# Designing a minibinder for an actinomycete Knr4/Smi1-like protein

This site on a Knr4/Smi1-like domain-containing protein from Actinomycetes mixes acidic side chains, nonpolar patches and exposed backbone. A binder must cover it while compensating the polar groups that lose contact with water.

Target sequence: MMNDLAETLPQIAASLQRLGRRTLLQSLKPGLERGEIVQQLSTAGFDSPIELHELYSWHDGTSTIDVALDDIHLFPGFYLLSLEDAIVNCLAFAADPRWGRGWLPVFANGGGDFYVIDLAPASGAVIRHFRIDEDEHPVEFSSLSDMAATLVAAFDENVFFLDPEGYLEMDDLRFASLAGQLNPTVAWWSED

Starting 63-residue binder: RYDKEKMKKFAQYMAQNFYDAGEITEEELEEYMTSNYFPINPPEGRFIVIDEDDKPIIKKAPQ

In silico complex, binder last:
């Protein structure tokens, strides 16, 4: 157990507070009770791994009404889907052969890209970056906790930053380097 | 920042998928196909609108 997701998620929120992202913090919805998480996942045909419980007991997504998408990014480009919205988006891809069985999207950009939890691997759930305009959707993190730890490090090292217009942005090359250092077993980051 | 053409293709693709799954009506599908609306959760009436300042705003349809 290398990273503790339940401990790391609040550090992401602390980083966003340091950047002055008050609308995002005010838009985070309360976490769900364990029974509700189990019920929604089971109804949709998903198992309830510990990391999904840790994620959705922390917060059930961001914002609903009259909020700018850019104001609710949890990290550059992406916001946290509520569990309900995650399941609805998963069902929308049911007939798409690019979408793997056991994929649950948890972060979305609003433009067809998602970070999905892939529950199929017997060794444990991994994180894939689904890009709607690509045919391949690589594993980018070995677990949600490894992803969250990488995001915290990116905040801490100013790889994530506010641009002059106030948008949350990232230095792509520095992020790839950092992610490769923190995730040395993930082939994605070692490709040029 | 936002590739509007890519986002519109995605919105139309997802609207078609929601319609094929029986989650929205034909009238709702046509609205997505002809508007600036991008679906998040159409059954619950949640969507994104790109306003005149190119700012994507999350909206919810009235009940």
């Amino acid at each position: 157990m290398m990273n503790d997701l339940a401990e790391t998620l609040p550090q992401i929120a602390a980083s966003l507070q340091r950047l002055g992202r008050r609308t995002l913090l005010q838009s985070l919805k309360p976490g769900l009770e364990r029974g509700e998480i189990v019920q929604q996942l089971s109804t949709a045909g998903f198992d309830s791994p510990i990391e999904l419980h840790e994620l959705y007991s922390w917060h059930d997504g961001t914002s609903t009404i009259d909020v700018a998408l850019d104001d609710i990014h949890l990290f550059p480009g992406f916001y946290l889907l509520s569990l309900e919205d995650a399941i609805v988006n998963c069902l929308a891809f049911a007939a798409d052969p690019r979408w793997g069985r056991g994929w649950l999207p948890v972060f979305a950009n609003g433009g067809g890209d998602f970070y999905v939890i892939d529950l199929a691997p017997a060794s444990g759930a991994v994180i894939r970056h689904f890009r709607i305009d690509e045919d391949e959707h690589p594993v980018e993190f070995s677990s949600l906790s490894d992803m969250a730890a990488t995001l915290v490090a990116a905040f801490d090292e100013n790889v994530f930053f506010l641009d002059p217009e106030g948008y949350l942005e990232m230095d792509d090359l520095r992020f790839a380097s950092l992610a490769g250092q923190l995730n040395p077993t993930v082939a994605w980051w070692s490709e040029d | 920042r936002y590739d509007k053409e890519k986002m519109k293709k995605f919105a139309q693709y997802m609207a078609q998928n929601f319609y094929d799954a029986g989650e929205i009506t034909e009238e709702e599908l046509e609205e997505y196909m002809t508007s600036n609306y991008f679906p998040i959760n159409p059954p619950e009436g949640r969507f994104i609108v790109i306003d005149e300042d190119d700012k994507p705003i999350i909206k919810k349809a009235p009940q």

All structures and binding changes here come from computational modelling, and none is measured. Initially, the binder's first helix lies against target Ala92, Phe93 and Ile132, while its third strand pairs with the backbone of target Asp66, Val67 and Leu69. Each variant is made from, and compared with, the incumbent, the best design so far.

## 1. P39V and P56L

Problem: What follows from replacing prolines in the binder's first and third strands?

Solution: Predicted binding is improved, and both mutations are kept. Binder Leu56 retains the backbone hydrogen bond to target Leu69 but loses proline's packing there, while position 39 makes no steady contact either way. Relief of proline's backbone constraints may help, but the mutations' effects cannot be separated.

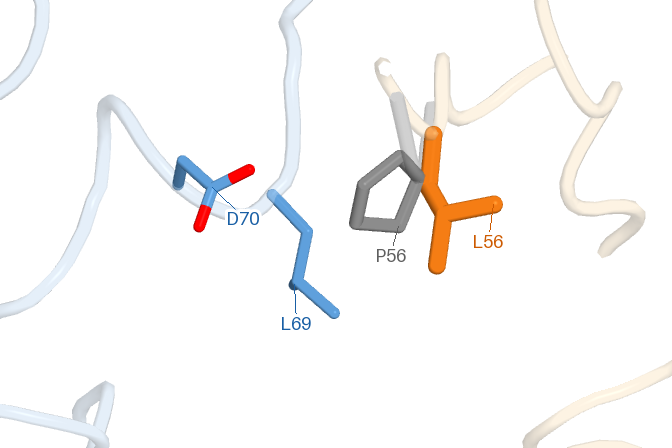
P56L beside target Leu69 and Asp70, with the old side chain gray, the new one orange and target residues blue. In every panel, a dashed line is a polar contact in that particular model; the text goes by what most predictions agree on, which may be fewer bonds.

## 2. K9R and N17S

Problem: How do these polar exchanges in the first helix fare?

Solution: They bring a predicted gain and carry forward. Binder Arg9 forms a salt bridge with target Asp133 that lysine lacks. Binder Ser17 keeps the hydrogen bond to target Ala92's backbone and adds packing against that residue. Either could contribute.

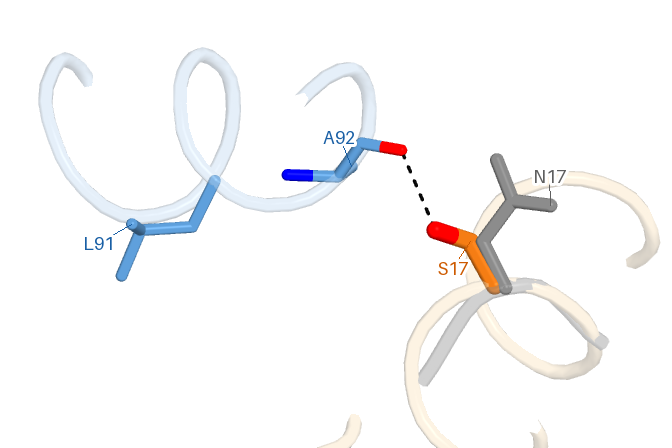
N17S near target Leu91 and Ala92.

## 3. Y2L and Y13N

Problem: What happens when two binder tyrosines become smaller residues?

Solution: Predicted binding is greatly reduced, so the incumbent stays. In the opening loop, binder Leu2 touches target Leu69, Asn109 and Gly110 but loses tyrosine's hydrogen bonds to Leu69 and His73. Binder Asn13 gives up both packing with target Phe93 and a hydrogen bond to Asp96, probably through shorter reach.

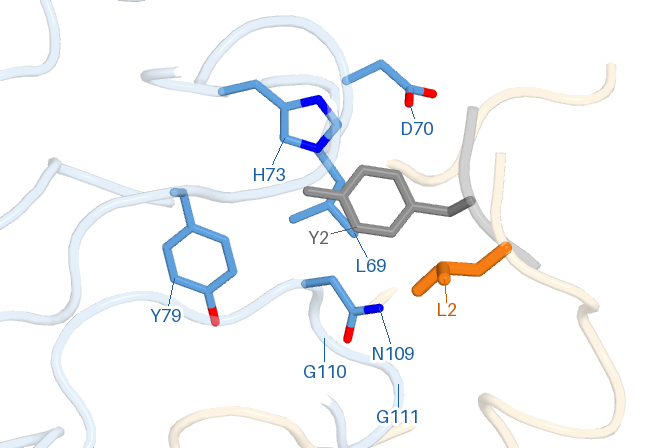
Y2L among target Leu69, Asp70, His73, Asn109 and Gly110.

## 4. Y13S, R46A, L56R and I58E

Problem: What results from mutating the first helix and two strands together?

Solution: A large predicted loss rules this variant out. Binder Ser13 loses target Phe93 and Asp96, and binder Ala46 loses salt bridges to target Glu84 and Asp85. The pose shifts, and binder Arg56 and Glu58 no longer pair with the target's backbone, suggesting that charges here may disrupt the strand.

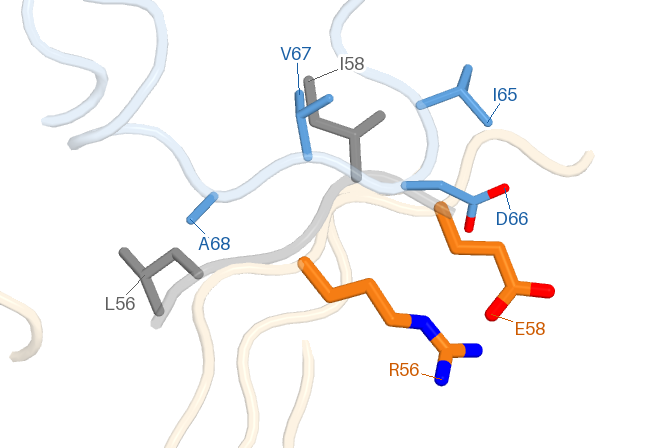
I58E and L56R near target Ile65 through Ala68, with the old binder overlaid on the new pose.

## 5. E5K and R46I

Problem: What comes of reversing a first-helix charge and removing a second-strand charge?

Solution: Predicted binding is greatly improved, giving a new incumbent. Binder Ile46 trades salt bridges with target Glu84 and Asp85 for nonpolar contact with target Ile65. Binder position 5 has no steady contact before or after, although lysine may suit the target's overall negative charge. Neither mutation is tested alone.

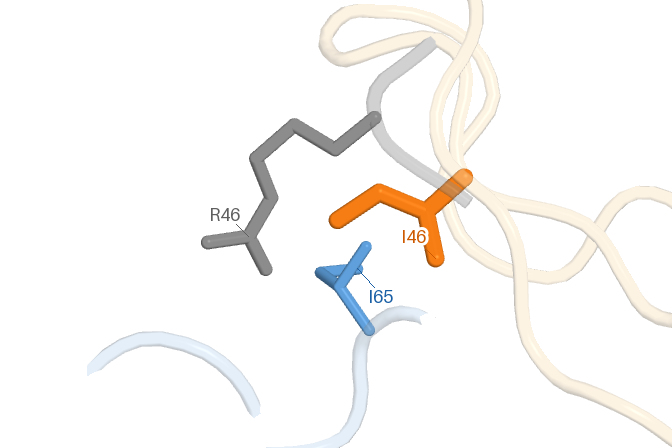
R46I beside target Ile65, with the old binder overlaid on the new pose.

## 6. K4L and L29Y

Problem: Do these mutations in the first and second helices matter?

Solution: Predicted binding is essentially unchanged, and neither is kept. Both positions lack steady target contacts with either side chain, which probably explains the indifference.

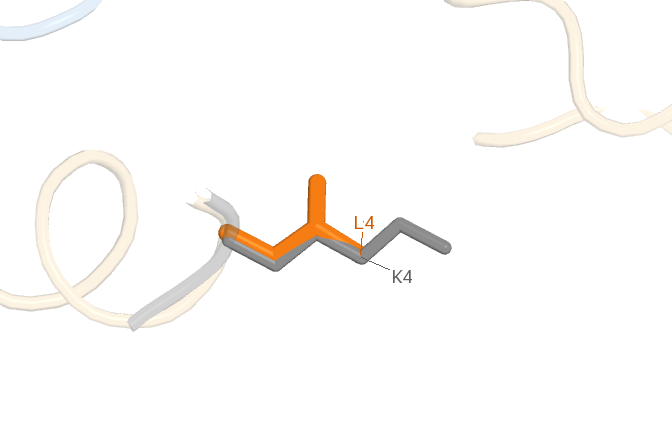
K4L, with no target residue close enough to draw.

## 7. K6D, I57Y, I58V and K60V

Problem: How does a helix charge reversal combine with three third-strand mutations?

Solution: The calculation strongly disfavors the set, which is dropped. Binder Asp6 loses lysine's salt bridge to target Asp113 and sits near target Asp133, where repulsion is plausible. Binder Tyr57 loses contact with target Asp66, while binder Val58 preserves backbone pairing and Val60 still meets target Ile65. The charge reversal is a suspect, but is not isolated.

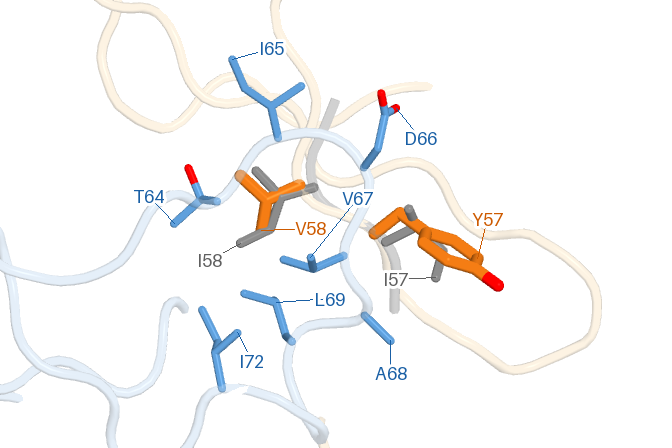
I58V and I57Y alongside target Thr64 through Leu69 and Ile72.

## 8. Y13F, F47I, I58F and A61K

Problem: What follows from redistributing aromatic groups and adding a loop lysine?

Solution: Predicted binding is improved, and all four mutations join the incumbent. Binder Phe58 keeps its backbone pairing and extends its packing beyond target Thr64 to Val67, Leu69, Ile72 and Tyr79, apparently filling a nonpolar pocket. Binder Phe13 loses the hydrogen bond to target Asp96 but rests against it, Ala92 and Phe93. Binder positions 47 and 61 remain without steady contacts.

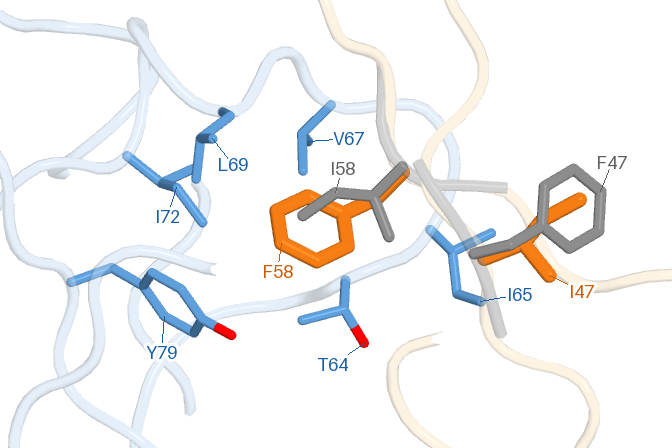
I58F and F47I with target Thr64, Val67, Leu69, Ile72 and Tyr79.

## 9. F13L and F58Y

Problem: What if one new phenylalanine becomes leucine and the other tyrosine?

Solution: The predicted loss is large, and both phenylalanines stay. Binder Leu13 loses its hold on target Ala92 and Phe93. Binder Tyr58 gains a hydrogen bond to target Tyr79 but loses packing with Val67. Poorer helix contact, the cost of burying a hydroxyl, or both may be responsible.

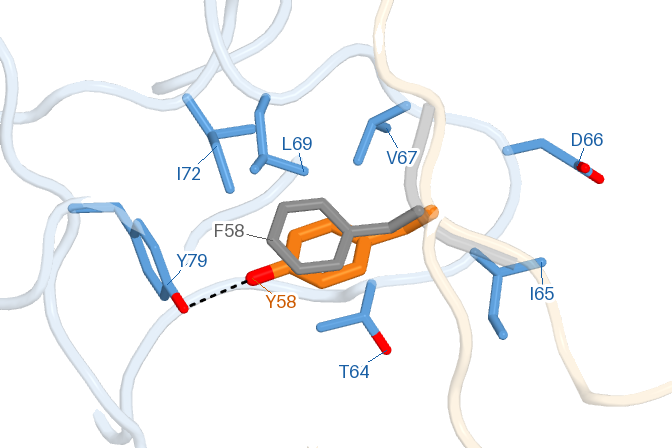
F58Y among target Thr64, Val67, Leu69, Ile72 and Tyr79.

## 10. F13K and N41L

Problem: How do a first-helix lysine and a first-strand leucine fare?

Solution: Predicted binding is sharply reduced, and the incumbent stands. Binder Lys13 forms a salt bridge with target Asp96 but leaves Ala92. Binder Leu41 still touches target Asp85 and Val88, yet cannot supply asparagine's hydrogen bond to Asp85. The new charge pair apparently fails to offset these losses.

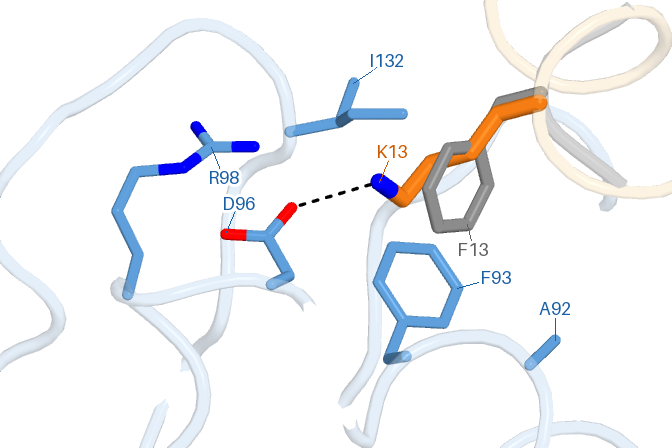
F13K near target Ala92, Phe93 and Asp96.

## 11. F13Y and S17A

Problem: What happens when the first helix gains one hydroxyl and loses another?

Solution: Predicted binding is about the same, so neither mutation is adopted. Binder Tyr13 regains the hydrogen bond to target Asp96, while binder Ala17 touches target Ala92 without serine's hydrogen bond. The effects may be individually small or may cancel.

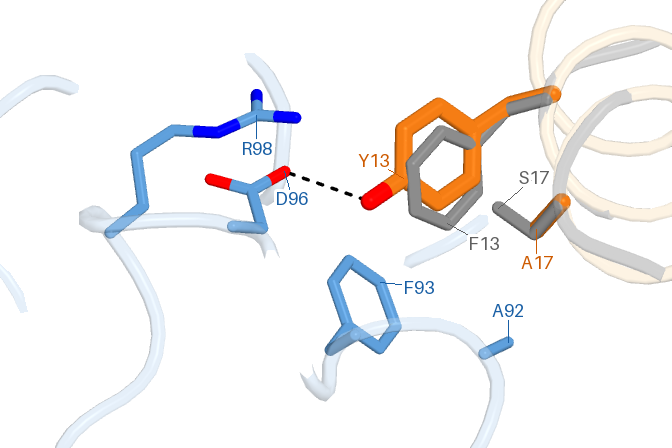
F13Y and S17A beside target Ala92, Phe93 and Asp96.

## 12. Y2H and P43L

Problem: What do these two loop mutations do?

Solution: They leave predicted binding effectively unchanged and are not retained. Binder His2 reproduces tyrosine's contacts with target Leu69 and Asp70, including the Asp70 hydrogen bond, suggesting that another polar ring can serve. Binder Leu43 only grazes target Val88, where proline has no steady contact.

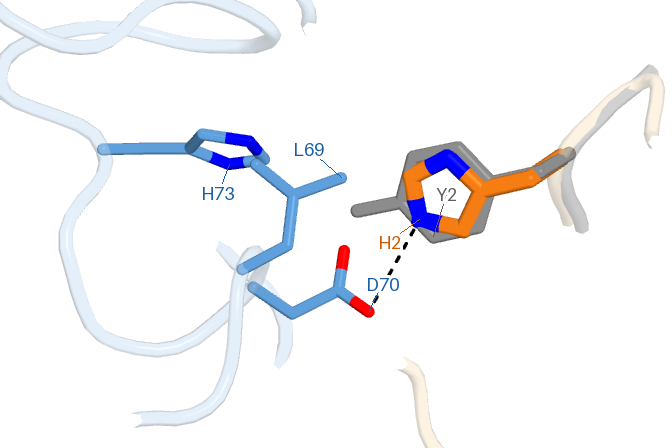
Y2H near target Leu69, Asp70 and His73.

## 13. S17D and F58L

Problem: How does a helix aspartate combine with a strand leucine?

Solution: The pair is disfavored by the calculation and set aside. Binder Asp17 cannot donate serine's hydrogen bond to the backbone of target Ala92. Binder Leu58 preserves most pocket contacts but falls short of target Tyr79. Either loss could matter.

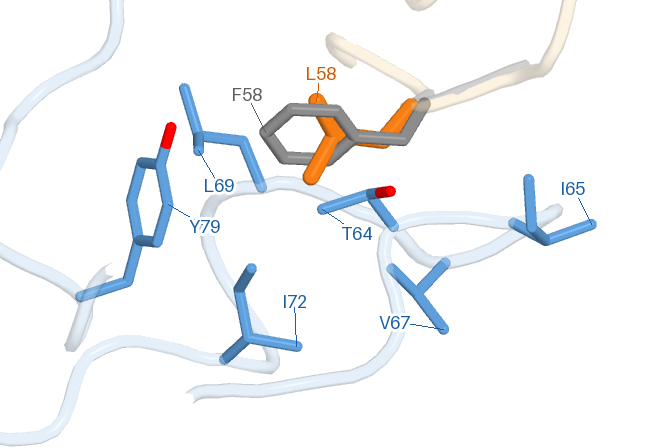
F58L among target Val67, Leu69, Ile72 and Tyr79.

## 14. F18I and I46Y

Problem: What if the first helix loses a ring and the second strand gains one?

Solution: A large predicted loss leaves the incumbent in place. Binder Phe18 lies against target Val88, Leu91 and Ala92, whereas Ile18 merely brushes Val88. Binder Tyr46 makes firmer contact with target Ile65, apparently without compensating.

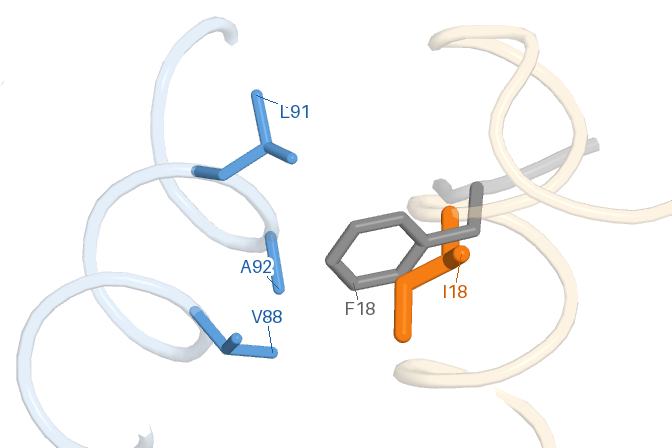
F18I facing target Val88, Leu91 and Ala92.

## 15. M7T and F58S

Problem: How do small hydroxyl side chains fare at these helix and strand positions?

Solution: Predicted binding is greatly reduced, and neither is kept. Binder Ser58 hydrogen-bonds to target Thr64 but loses the nonpolar pocket contacts and backbone pairing with target Val67. Binder position 7 has only marginal contact either way, so the vacated pocket seems the likelier cause.

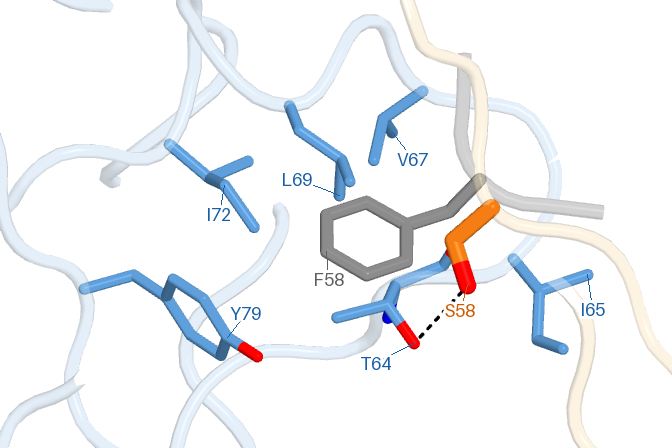
F58S with target Thr64, Val67, Leu69, Ile72 and Tyr79.

## 16. Y2D and F10G

Problem: What follows when loop and helix aromatics become aspartate and glycine?

Solution: The result is a predicted loss, and the variant is discarded. Binder Asp2 replaces a hydrogen bond to target Asp70 with a nearby like charge. Binder Gly10 loses target Phe93 and Phe114 and scarcely reaches Gly111, Gly112 and Ile132. Repulsion and lost packing may both contribute.

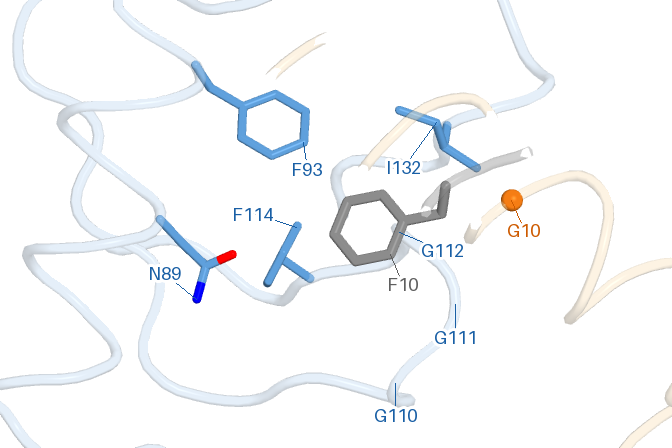
F10G near target Phe93, Gly111, Gly112, Phe114 and Ile132.

## 17. F18Y and F58S

Problem: How does the strand serine fare alongside a helix tyrosine?

Solution: This variant is strongly disfavored by the calculation and is dropped. Binder Tyr18 keeps target Val88 but loses Leu91 and Ala92. Binder Ser58 again vacates the pocket, this time with backbone pairing intact, suggesting that pairing alone cannot replace side-chain packing.

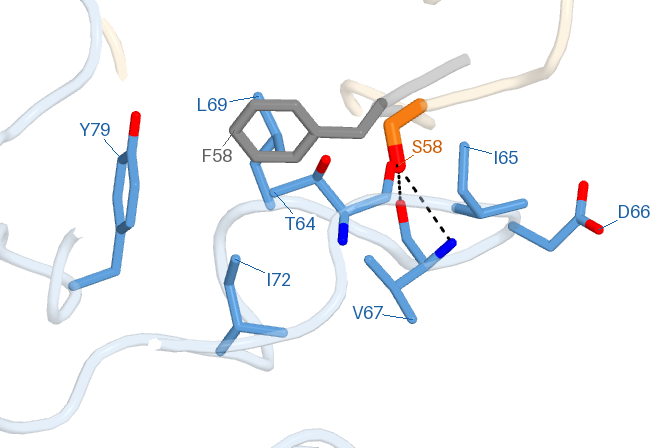
F58S beside target Thr64, Asp66, Val67, Leu69, Ile72 and Tyr79.

## What the target wants

Variant 8 is the overall best, with predicted binding greatly improved over the start. It carries E5K, K9R, Y13F, N17S, P39V, R46I, F47I, P56L, I58F and A61K.

Final sequence: RYDKKKMKRFAQFMAQSFYDAGEITEEELEEYMTSNYFVINPPEGIIIVIDEDDKLIFKKKPQ

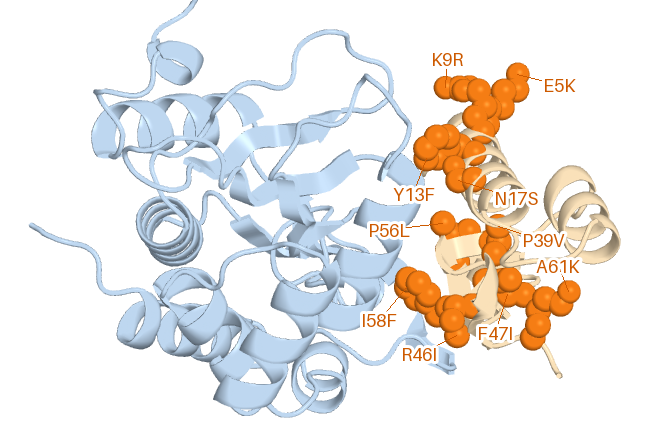
The final complex, with the target pale blue, the binder pale orange and mutated side chains as orange spheres.

The predictions favor a binder strand that pairs with the target's backbone through positions 56 and 58, with Phe58 reaching target Ile72 and Tyr79. On the binder's first helix, they favor Phe10, Phe18 and either phenylalanine or tyrosine at 13, covering the surface around target Val88, Ala92 and Phe93.

Around this core, the favored binder meets target acids with Arg1, Lys6, Arg9 and Lys59, and offers hydrogen bonds from Asn41 and a polar ring at 2. Lys5 with Ile46 is strongly favored despite the salt bridges sacrificed.

Because mutations come in groups, individual preferences remain inferences. Together, the predictions argue against shrinking the core aromatics, trading their packing for polar contacts, or placing acidic side chains at binder positions 2, 6, 17 and 58.